Interviewer: The target is a DUF4124 domain-containing protein from Pseudomonadaceae: MRRLIILMLLLAPLTGWGEIYRWTDASGRVHFGEQPGPGGEAIEVKPQVIERDAATRQSQERLQKVLDARKQEQTAAAQKQAGITAKRNEECAKLRQTLENLGHGGLYFSDDANGERTFYSDQQVEVARSKVASQFAAKCQ

The starting minibinder is: MSRDERIERLVRVASRRLRRPLASVPPSAEKFIQIRLNDDGSGYILGLFAIDEDGEILLNVSDPQPVTAEEIAAA

Computed backbone of the complex, before any changes:
């Protein structure tokens, strides 16, 4: 009797883990079994934990949802910051380019509301250049 | 044809080619069309920019456009 009880106690812990294989046969049908067919993948399945596996899966799904939401928030913030930086760089490039153009010389004119042309004097061009330079200094330096 | 008349004709060409960008800017903006007349009678439309009262850039078109002497003479 004592030896049979000891053997029963040693056999009771054998509710252990088995590997389940997944494989696809030549016709494209998916199979599951403890012995793999050609090209089988090992899938670790823990018996006796279906209810625990479901609760664990639900908790992981909730955690994943929170992590996805945080990732989306971080991505949106990074995109917003990248947009702000890109706008500033574009604005500063336009200001610098305008300063360079106003420094090259040439003839400058504009049309009034009646389509009448007015040529700018060198002093008027320098006033415009000074305004643009003030914006560049305020925003880009 | 005099240099002054060539300049006037180049201004007409520039105003025509830049009509769409010029229409996109408020009437109150200062608009600057930069041109250059070459010695051979050809020219360039070097750019268009518009600024507000404070010097904020409203428009900057700085893609130089060549203008042939023939187009200037016909303008």
């Amino acid at each position: 009797m004592r030896r049979l009880i000891i053997l029963m106690l040693l056999l009771a812990p054998l509710t252990g883990w088995g590997e389940i294989y997944r494989w696809t046969d030549a016709s494209g049908r998916v199979h599951f079994g403890e012995q793999p067919g050609p090209g089988g993948e090992a899938i670790e399945v823990k018996p006796q934990v279906i209810e625990r596996d479901a609760a664990t899966r639900q908790s992981q799904e909730r955690l994943q949802k929170v992590l996805d939401a945080r990732k989306q928030e971080q991505t949106a913030a990074a995109q917003k910051q990248a947009g702000i930086t890109a706008k500033r760089n574009e604005e500063c490039a336009k200001l610098r380019q305008t300063l360079e153009n106003l420094g090259h010389g040439g003839l400058y004119f504009s049309d009034d509301a009646n389509g009448e042309r007015t040529f700018y004097s060198d002093q008027q061009v320098e006033v415009a250049r000074s305004k643009v330079a003030s914006q560049f200094a305020a925003k880009c330096q | 044809m005099s240099r002054d008349e060539r300049i006037e004709r180049l201004v007409r060409v520039a105003s025509r080619r830049l009509r769409r960008p010029l229409a996109s800017v408020p009437p109150s903006a200062e608009k600057f069309i930069q041109i250059r007349l070459n010695d051979d009678g050809s020219g360039y439309i070097l750019g268009l920019f518009a600024i507000d009262e404070d010097g904020e850039i409203l428009l900057n078109v700085s893609d130089p456009q060549p203008v042939t002497a023939e187009e200037i003479a016909a303008a």

Designer: All structures and binding outcomes here are computed predictions, not measurements.

Interviewer: The first round swaps the binder's glutamate 30 to aspartate. Does that help it engage the target?

Designer: No, it is predicted to make little difference, so the starting design remains the baseline. Glu30, on the binder's first strand, forms a salt bridge with target Lys131. Aspartate keeps the charge but is a carbon shorter, and instead rests against target Tyr120 and hydrogen-bonds to it. A few hydrogen bonds vanish elsewhere, while the backbone of binder Glu53 picks up Lys131. Gains and losses seem to cancel.

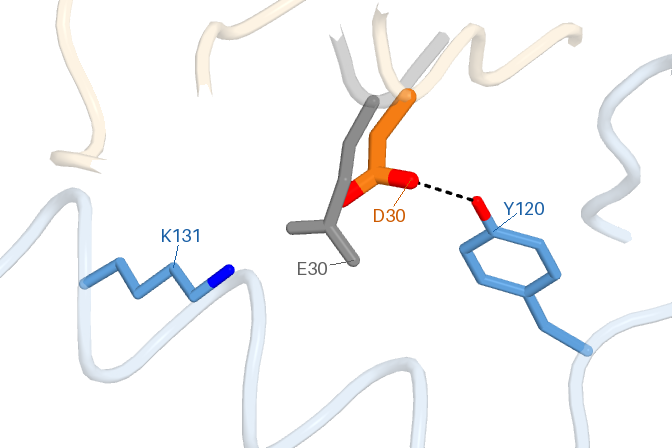
Glutamate 30 to aspartate, with the old side chain in gray, the new one in orange, and target Tyr120 and Lys131 in blue. In every panel, a dashed line is a polar contact in that particular model; some don't hold up in repeat predictions, and the text doesn't count them.

Interviewer: Does glutamine 34 to serine gain or lose affinity?

Designer: Neither; predicted affinity holds, and the baseline stays. Binder Gln34, on the same strand, lies against target Tyr108 and hydrogen-bonds to it and to the backbone of target Gly105. The much shorter serine only grazes the target, which suggests those glutamine contacts are dispensable.

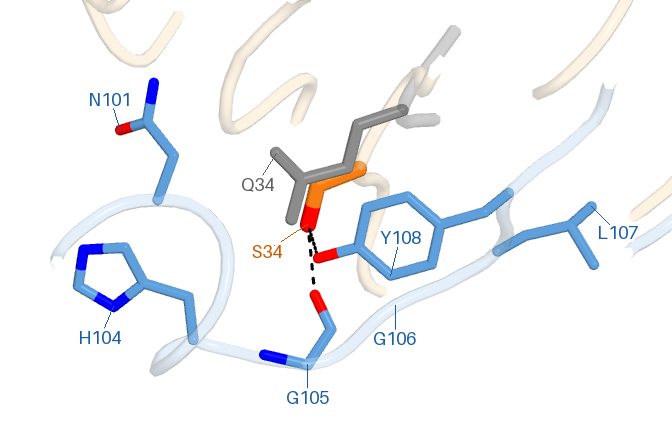
Glutamine 34 to serine, near target Asn101, Gly105, Gly106 and Tyr108.

Interviewer: Suppose we swap glutamine 34 to phenylalanine instead. Is binding predicted to drop?

Designer: Yes, it is predicted to drop, so glutamine stays. No reliable bound arrangement emerges, leaving the new contacts unknown. Since serine gives up the same hydrogen bonds at no evident cost, the likelier problem is fitting a rigid, nonpolar ring beside the target's backbone.

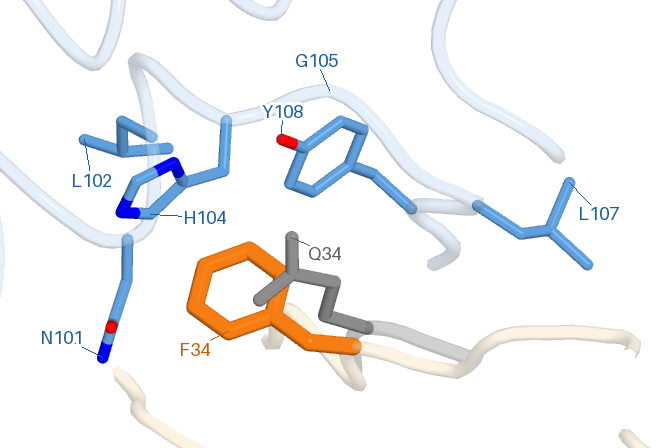
Glutamine 34 to phenylalanine, near target Asn101, Leu102, Gly105 and Tyr108.

Interviewer: Could leucine 46 to histidine weaken the interaction?

Designer: Unlikely; it is expected to strengthen it, and this becomes the baseline. Position 46 is on the binder's second strand, where neither the greasy leucine nor the more polar histidine touches the target consistently. Elsewhere, binder Ser62 gains a hydrogen bond to target Asn101, while binder Ser15 loses its bond to target Asp111 and binder Ile51 leaves target Val132. The effect may be indirect; the contacts don't settle it.

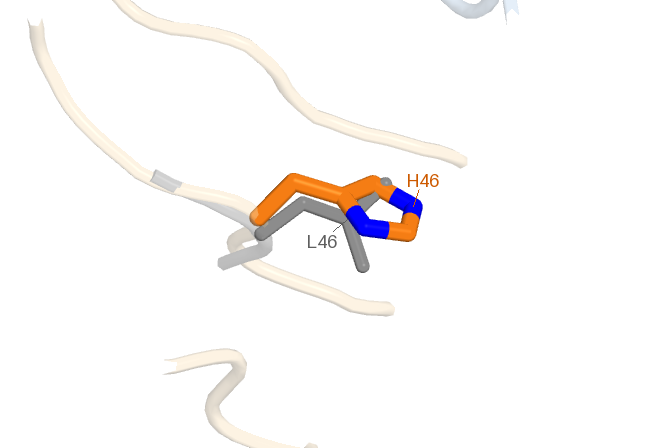
Leucine 46 to histidine, with no target residue near enough to draw.

Interviewer: If that baseline takes aspartate 54 to tryptophan, which way does binding move?

Designer: Downward, by the prediction, so the swap is dropped. This binder loop residue hydrogen-bonds to target Gln135 through its backbone either way, so the contacts offer no explanation. Perhaps the loop suits a small charged side chain better than a large aromatic one.

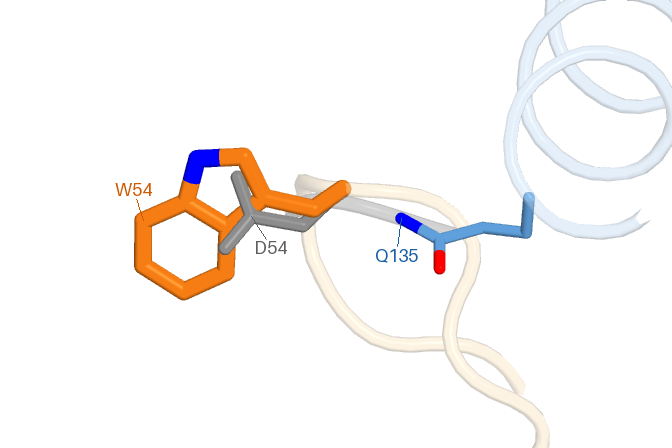
Aspartate 54 to tryptophan, beside target Gln135.

Interviewer: Can serine 15 to alanine be counted as beneficial?

Designer: No, it is predicted to be highly detrimental, and serine stays. In this baseline Ser15, on the binder's first helix, only brushes target Phe109, Asp111 and Arg117; alanine brushes just Arg117. Despite some gains elsewhere, the binder's first strand loses contacts: Lys31 its backbone hydrogen bond to target Ser110, Ile33 its backbone pairing with target Phe109, and Ile35 its packing on that ring. The serine hydroxyl may help keep helix and strand seated together.

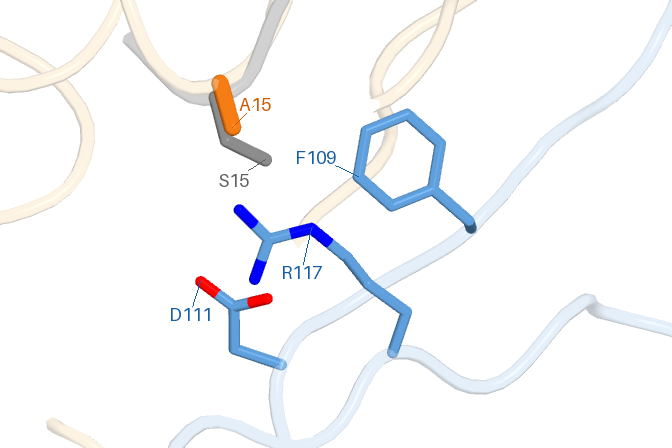
Serine 15 to alanine, with target Phe109, Asp111 and Arg117.

Interviewer: Does alanine 14 to isoleucine gain or lose affinity against the baseline?

Designer: It loses a great deal of predicted affinity, so alanine remains. Ala14, on the same binder helix, sets its methyl group against target Phe109. With isoleucine, the binder cannot be placed with confidence. I infer that the gap is too tight for a bulky, branched side chain.

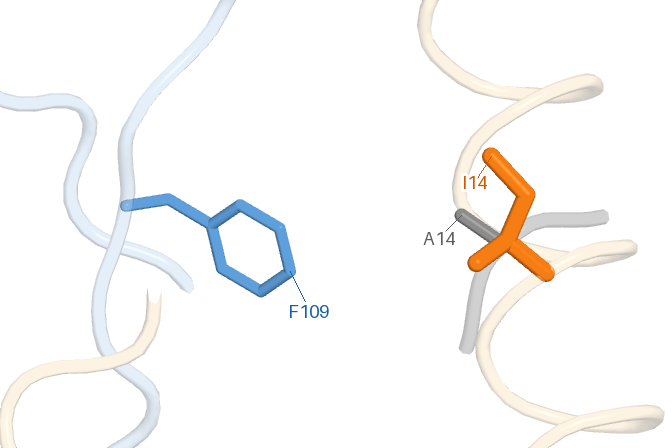
Alanine 14 to isoleucine, beside target Phe109.

Interviewer: Assume isoleucine 51 to leucine goes in. Should we expect binding to fall?

Designer: No, it is predicted to stay level, and the baseline is unchanged. Ile51, on the binder's second strand, sits against target Ala128. Leucine keeps that contact and also reaches target Lys131, while other contacts are traded nearby. The two are equally large and similarly hydrophobic, and either branching pattern seems to fit.

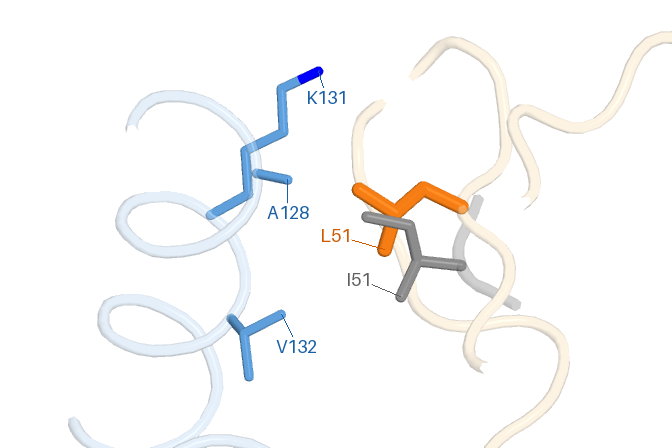
Isoleucine 51 to leucine, with target Ala128, Lys131 and Val132.

Interviewer: Might glutamate 53 to threonine weaken the interaction?

Designer: Yes, the modelled interaction is weaker, so it isn't kept. Both residues, in a binder loop, merely skim target Lys131, so the contacts say little. Threonine removes a negative charge near that lysine and also branches close to the backbone; this round cannot separate those effects.

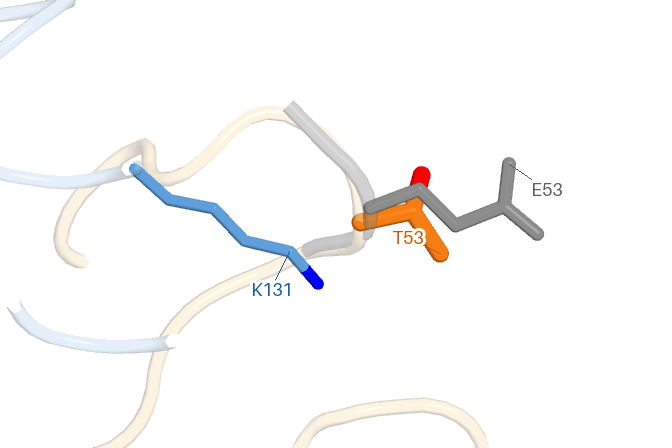
Glutamate 53 to threonine, near target Lys131.

Interviewer: Where would binding go with isoleucine 57 to tryptophan?

Designer: Down, according to the prediction, and the baseline stands. Ile57, in the binder loop, nestles among Leu95, Thr98 and Val132 of the target's helices. Tryptophan instead lies on target Ala128, Lys131 and Val132, and the whole binder shifts. Among other changes, binder Ile7 leaves target Phe119 and binder Glu30 loses its salt bridge. The double ring is probably too big for the original spot.

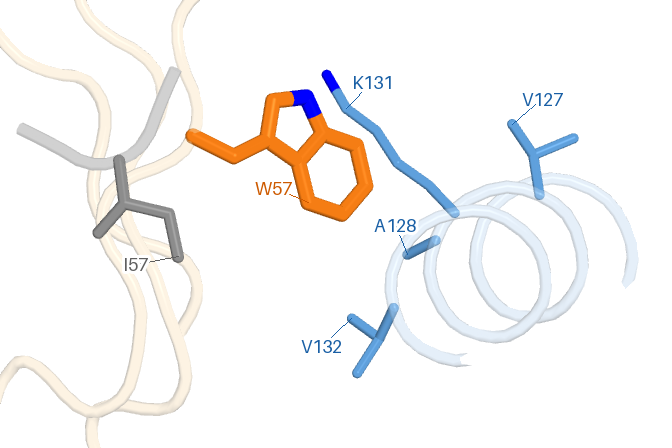
Isoleucine 57 to tryptophan, with the old binder overlaid on the new pose, near target Val127, Ala128, Lys131 and Val132.

Interviewer: This round returns to glutamine 34 to phenylalanine, now with binder His46 present. Is it helpful here?

Designer: No, predicted binding is far worse, and glutamine stays. Here binder Gln34 hydrogen-bonds to the backbones of target Asn101 and Gly105, as well as engaging target Tyr108. Phenylalanine again yields no trustworthy complex. A loss in both backgrounds supports the idea that the ring doesn't fit.

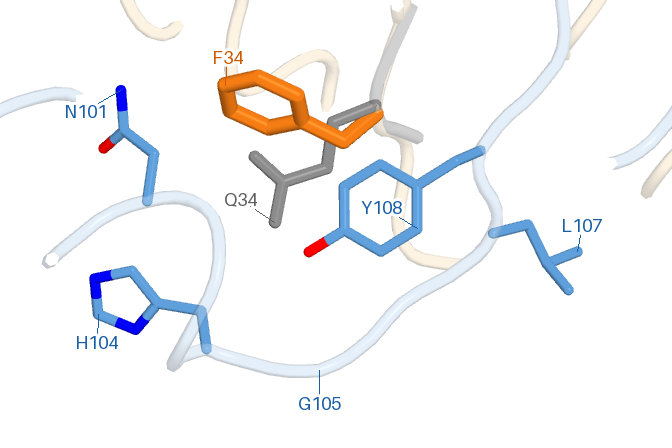
Glutamine 34 to phenylalanine, with target Asn101, His104, Gly105 and Tyr108.

Interviewer: Is affinity gained or lost with glutamate 53 to tyrosine?

Designer: Neither; computed affinity is conserved, so glutamate remains. Where the binder's glutamate hardly meets target Lys131, tyrosine hydrogen-bonds to it through the backbone. The negative charge therefore looks optional, and threonine's trouble may lie in how its branching constrains the loop.

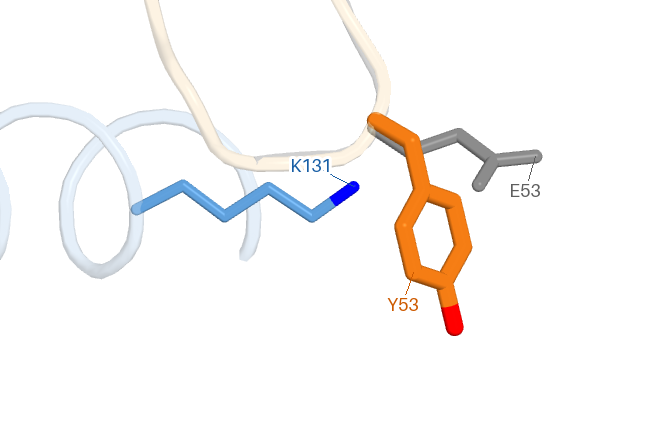
Glutamate 53 to tyrosine, near target Lys131.

Interviewer: Say we introduce isoleucine 33 to valine. Does predicted binding drop?

Designer: Yes, a drop is predicted, so isoleucine stays. Both residues, on the binder's first strand, pair backbone to backbone with target Phe109 and press against it. No contact disappears, but valine is a carbon smaller and may cover the ring less fully.

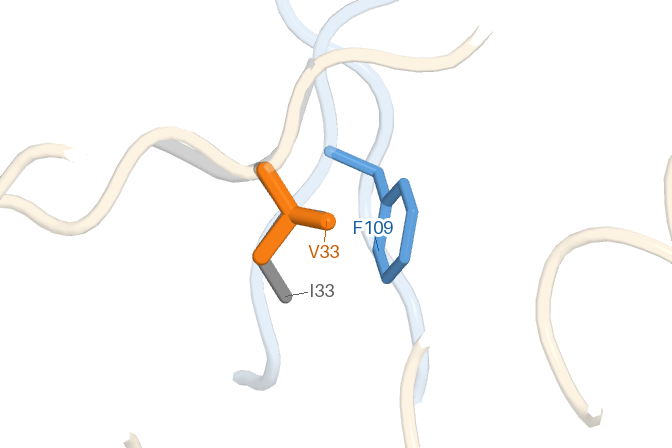
Isoleucine 33 to valine, beside target Phe109.

Interviewer: Could isoleucine 57 to valine loosen the interaction?

Designer: Unlikely; it is predicted to tighten it, and it joins His46 in the baseline. The binder's valine keeps target Leu95 and Thr98 and trades target Val132 for Lys94. Binder Gln34 and Phe49 gain contacts with target Asn101, and binder Ser15 regains its hydrogen bond to target Asp111, though binder Lys31 loses its bond to target Ser110. Taken with tryptophan, this suggests that less bulk here lets the surrounding interface settle.

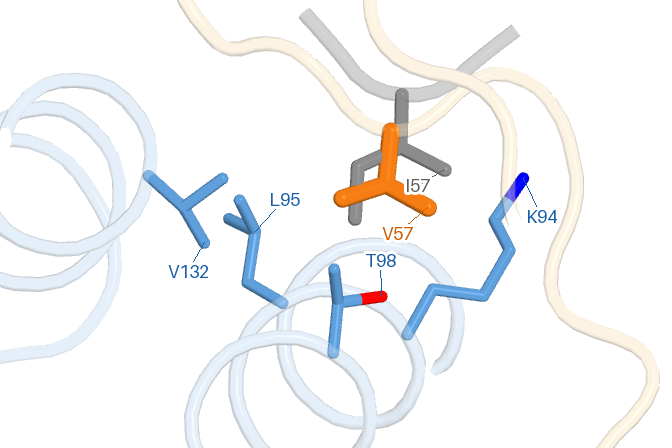
Isoleucine 57 to valine, among target Lys94, Leu95, Thr98 and Val132.

Interviewer: If this baseline acquires valine 11 to alanine, which direction does binding take?

Designer: Upward, in the prediction, so the swap is carried forward. Val11, on the binder's first helix, touches target Phe109, Arg117 and Phe119. Alanine gives up Phe119, but binder Glu8 now leans on Arg117. Alanine favors helices more than valine does, and its smaller size may let this one sit more comfortably on the target.

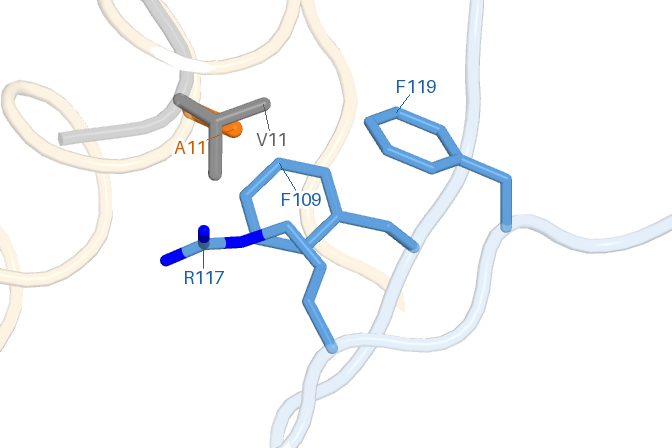
Valine 11 to alanine, with target Phe109, Arg117 and Phe119.

Interviewer: Is isoleucine 33 to lysine a benefit?

Designer: No, it is computed to be about neutral, and isn't adopted. The binder's lysine keeps both the backbone pairing and the packing with target Phe109, presumably covering the ring with its long carbon chain better than valine can. It adds a salt bridge to target Asp111. However, binder Arg12 comes near the like-charged target Arg117, which loses its packing with binder Glu8 and Ala11. That may offset the bridge.

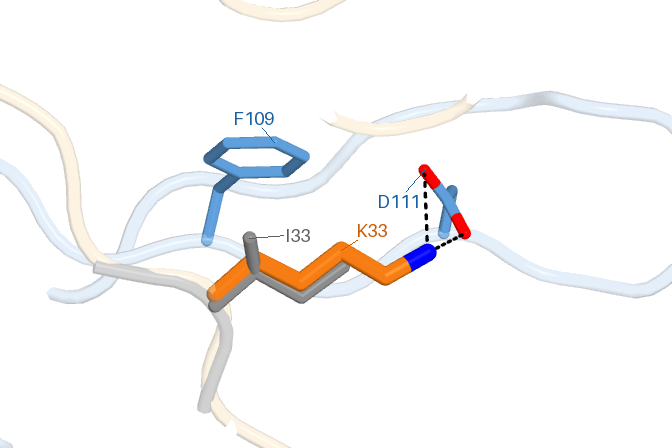
Isoleucine 33 to lysine, with target Phe109 and Asp111.

Interviewer: And does isoleucine 7 to leucine gain affinity or lose it?

Designer: Neither; expected affinity is about the same, so the baseline holds. From the binder's first helix, both side chains rest on target Leu107 and Phe119. Elsewhere, binder Ala14 and Val57 gain packing while binder Glu30 and Gln34 lose contacts. This hydrophobic patch seems to accept either shape.

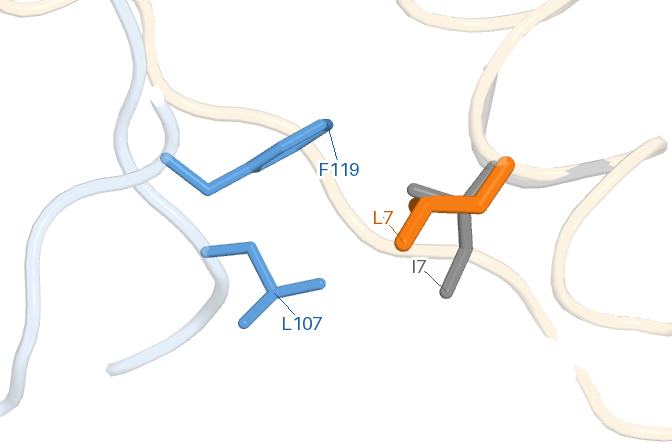
Isoleucine 7 to leucine, with target Leu107 and Phe119.

Interviewer: Which design comes out best overall?

Designer: The one combining leucine 46 to histidine, isoleucine 57 to valine and valine 11 to alanine. It is predicted to bind far better than the start, with a confidently modelled interface. Its sequence is: MSRDERIERLARVASRRLRRPLASVPPSAEKFIQIRLNDDGSGYIHGLFAIDEDGEVLLNVSDPQPVTAEEIAAA

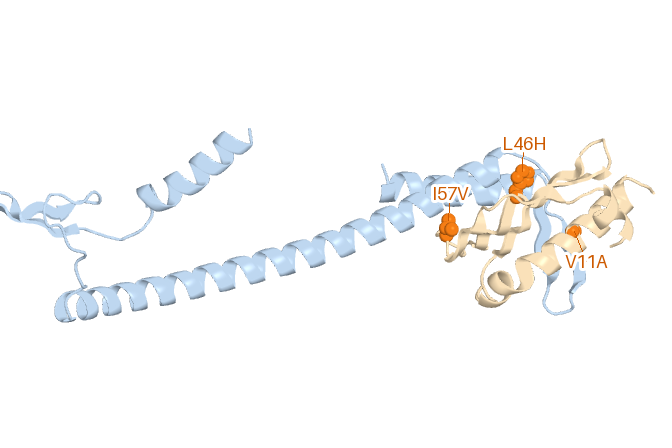
The final complex, with the target in pale blue, the binder in pale orange, and side chains that differ from the start as orange spheres.

Interviewer: What does this target want from a binder?

Designer: The predictions favor a binder strand whose Ile33 and Ile35 pair with the backbone of target Phe109 and Leu107, with binder Phe32 against target Tyr108, Tyr120 and Ala128. Binder position 33 seems to need reach: isoleucine or lysine rather than valine. Position 34 accepts polar glutamine or serine, but not phenylalanine.

On the binder's first helix, they favor isoleucine or leucine at 7, small alanines at 11 and 14 near target Phe109, and serine at 15, which in the best design hydrogen-bonds to target Asp111 and Arg117.

Against the target's helices, the binder presents hydrophobic Phe49, isoleucine or leucine at 51, and a compact valine at 57. Binder Asn60 and Ser62 add hydrogen bonds and Glu56 a salt bridge, though no swap tests those three. Histidine is preferred over leucine at binder position 46, despite making no lasting contact.

The predictions argue most strongly against bulk at binder positions 14 and 34 and against removing the hydroxyl at 15. They also disfavor tryptophan at 54 or 57 and threonine at 53.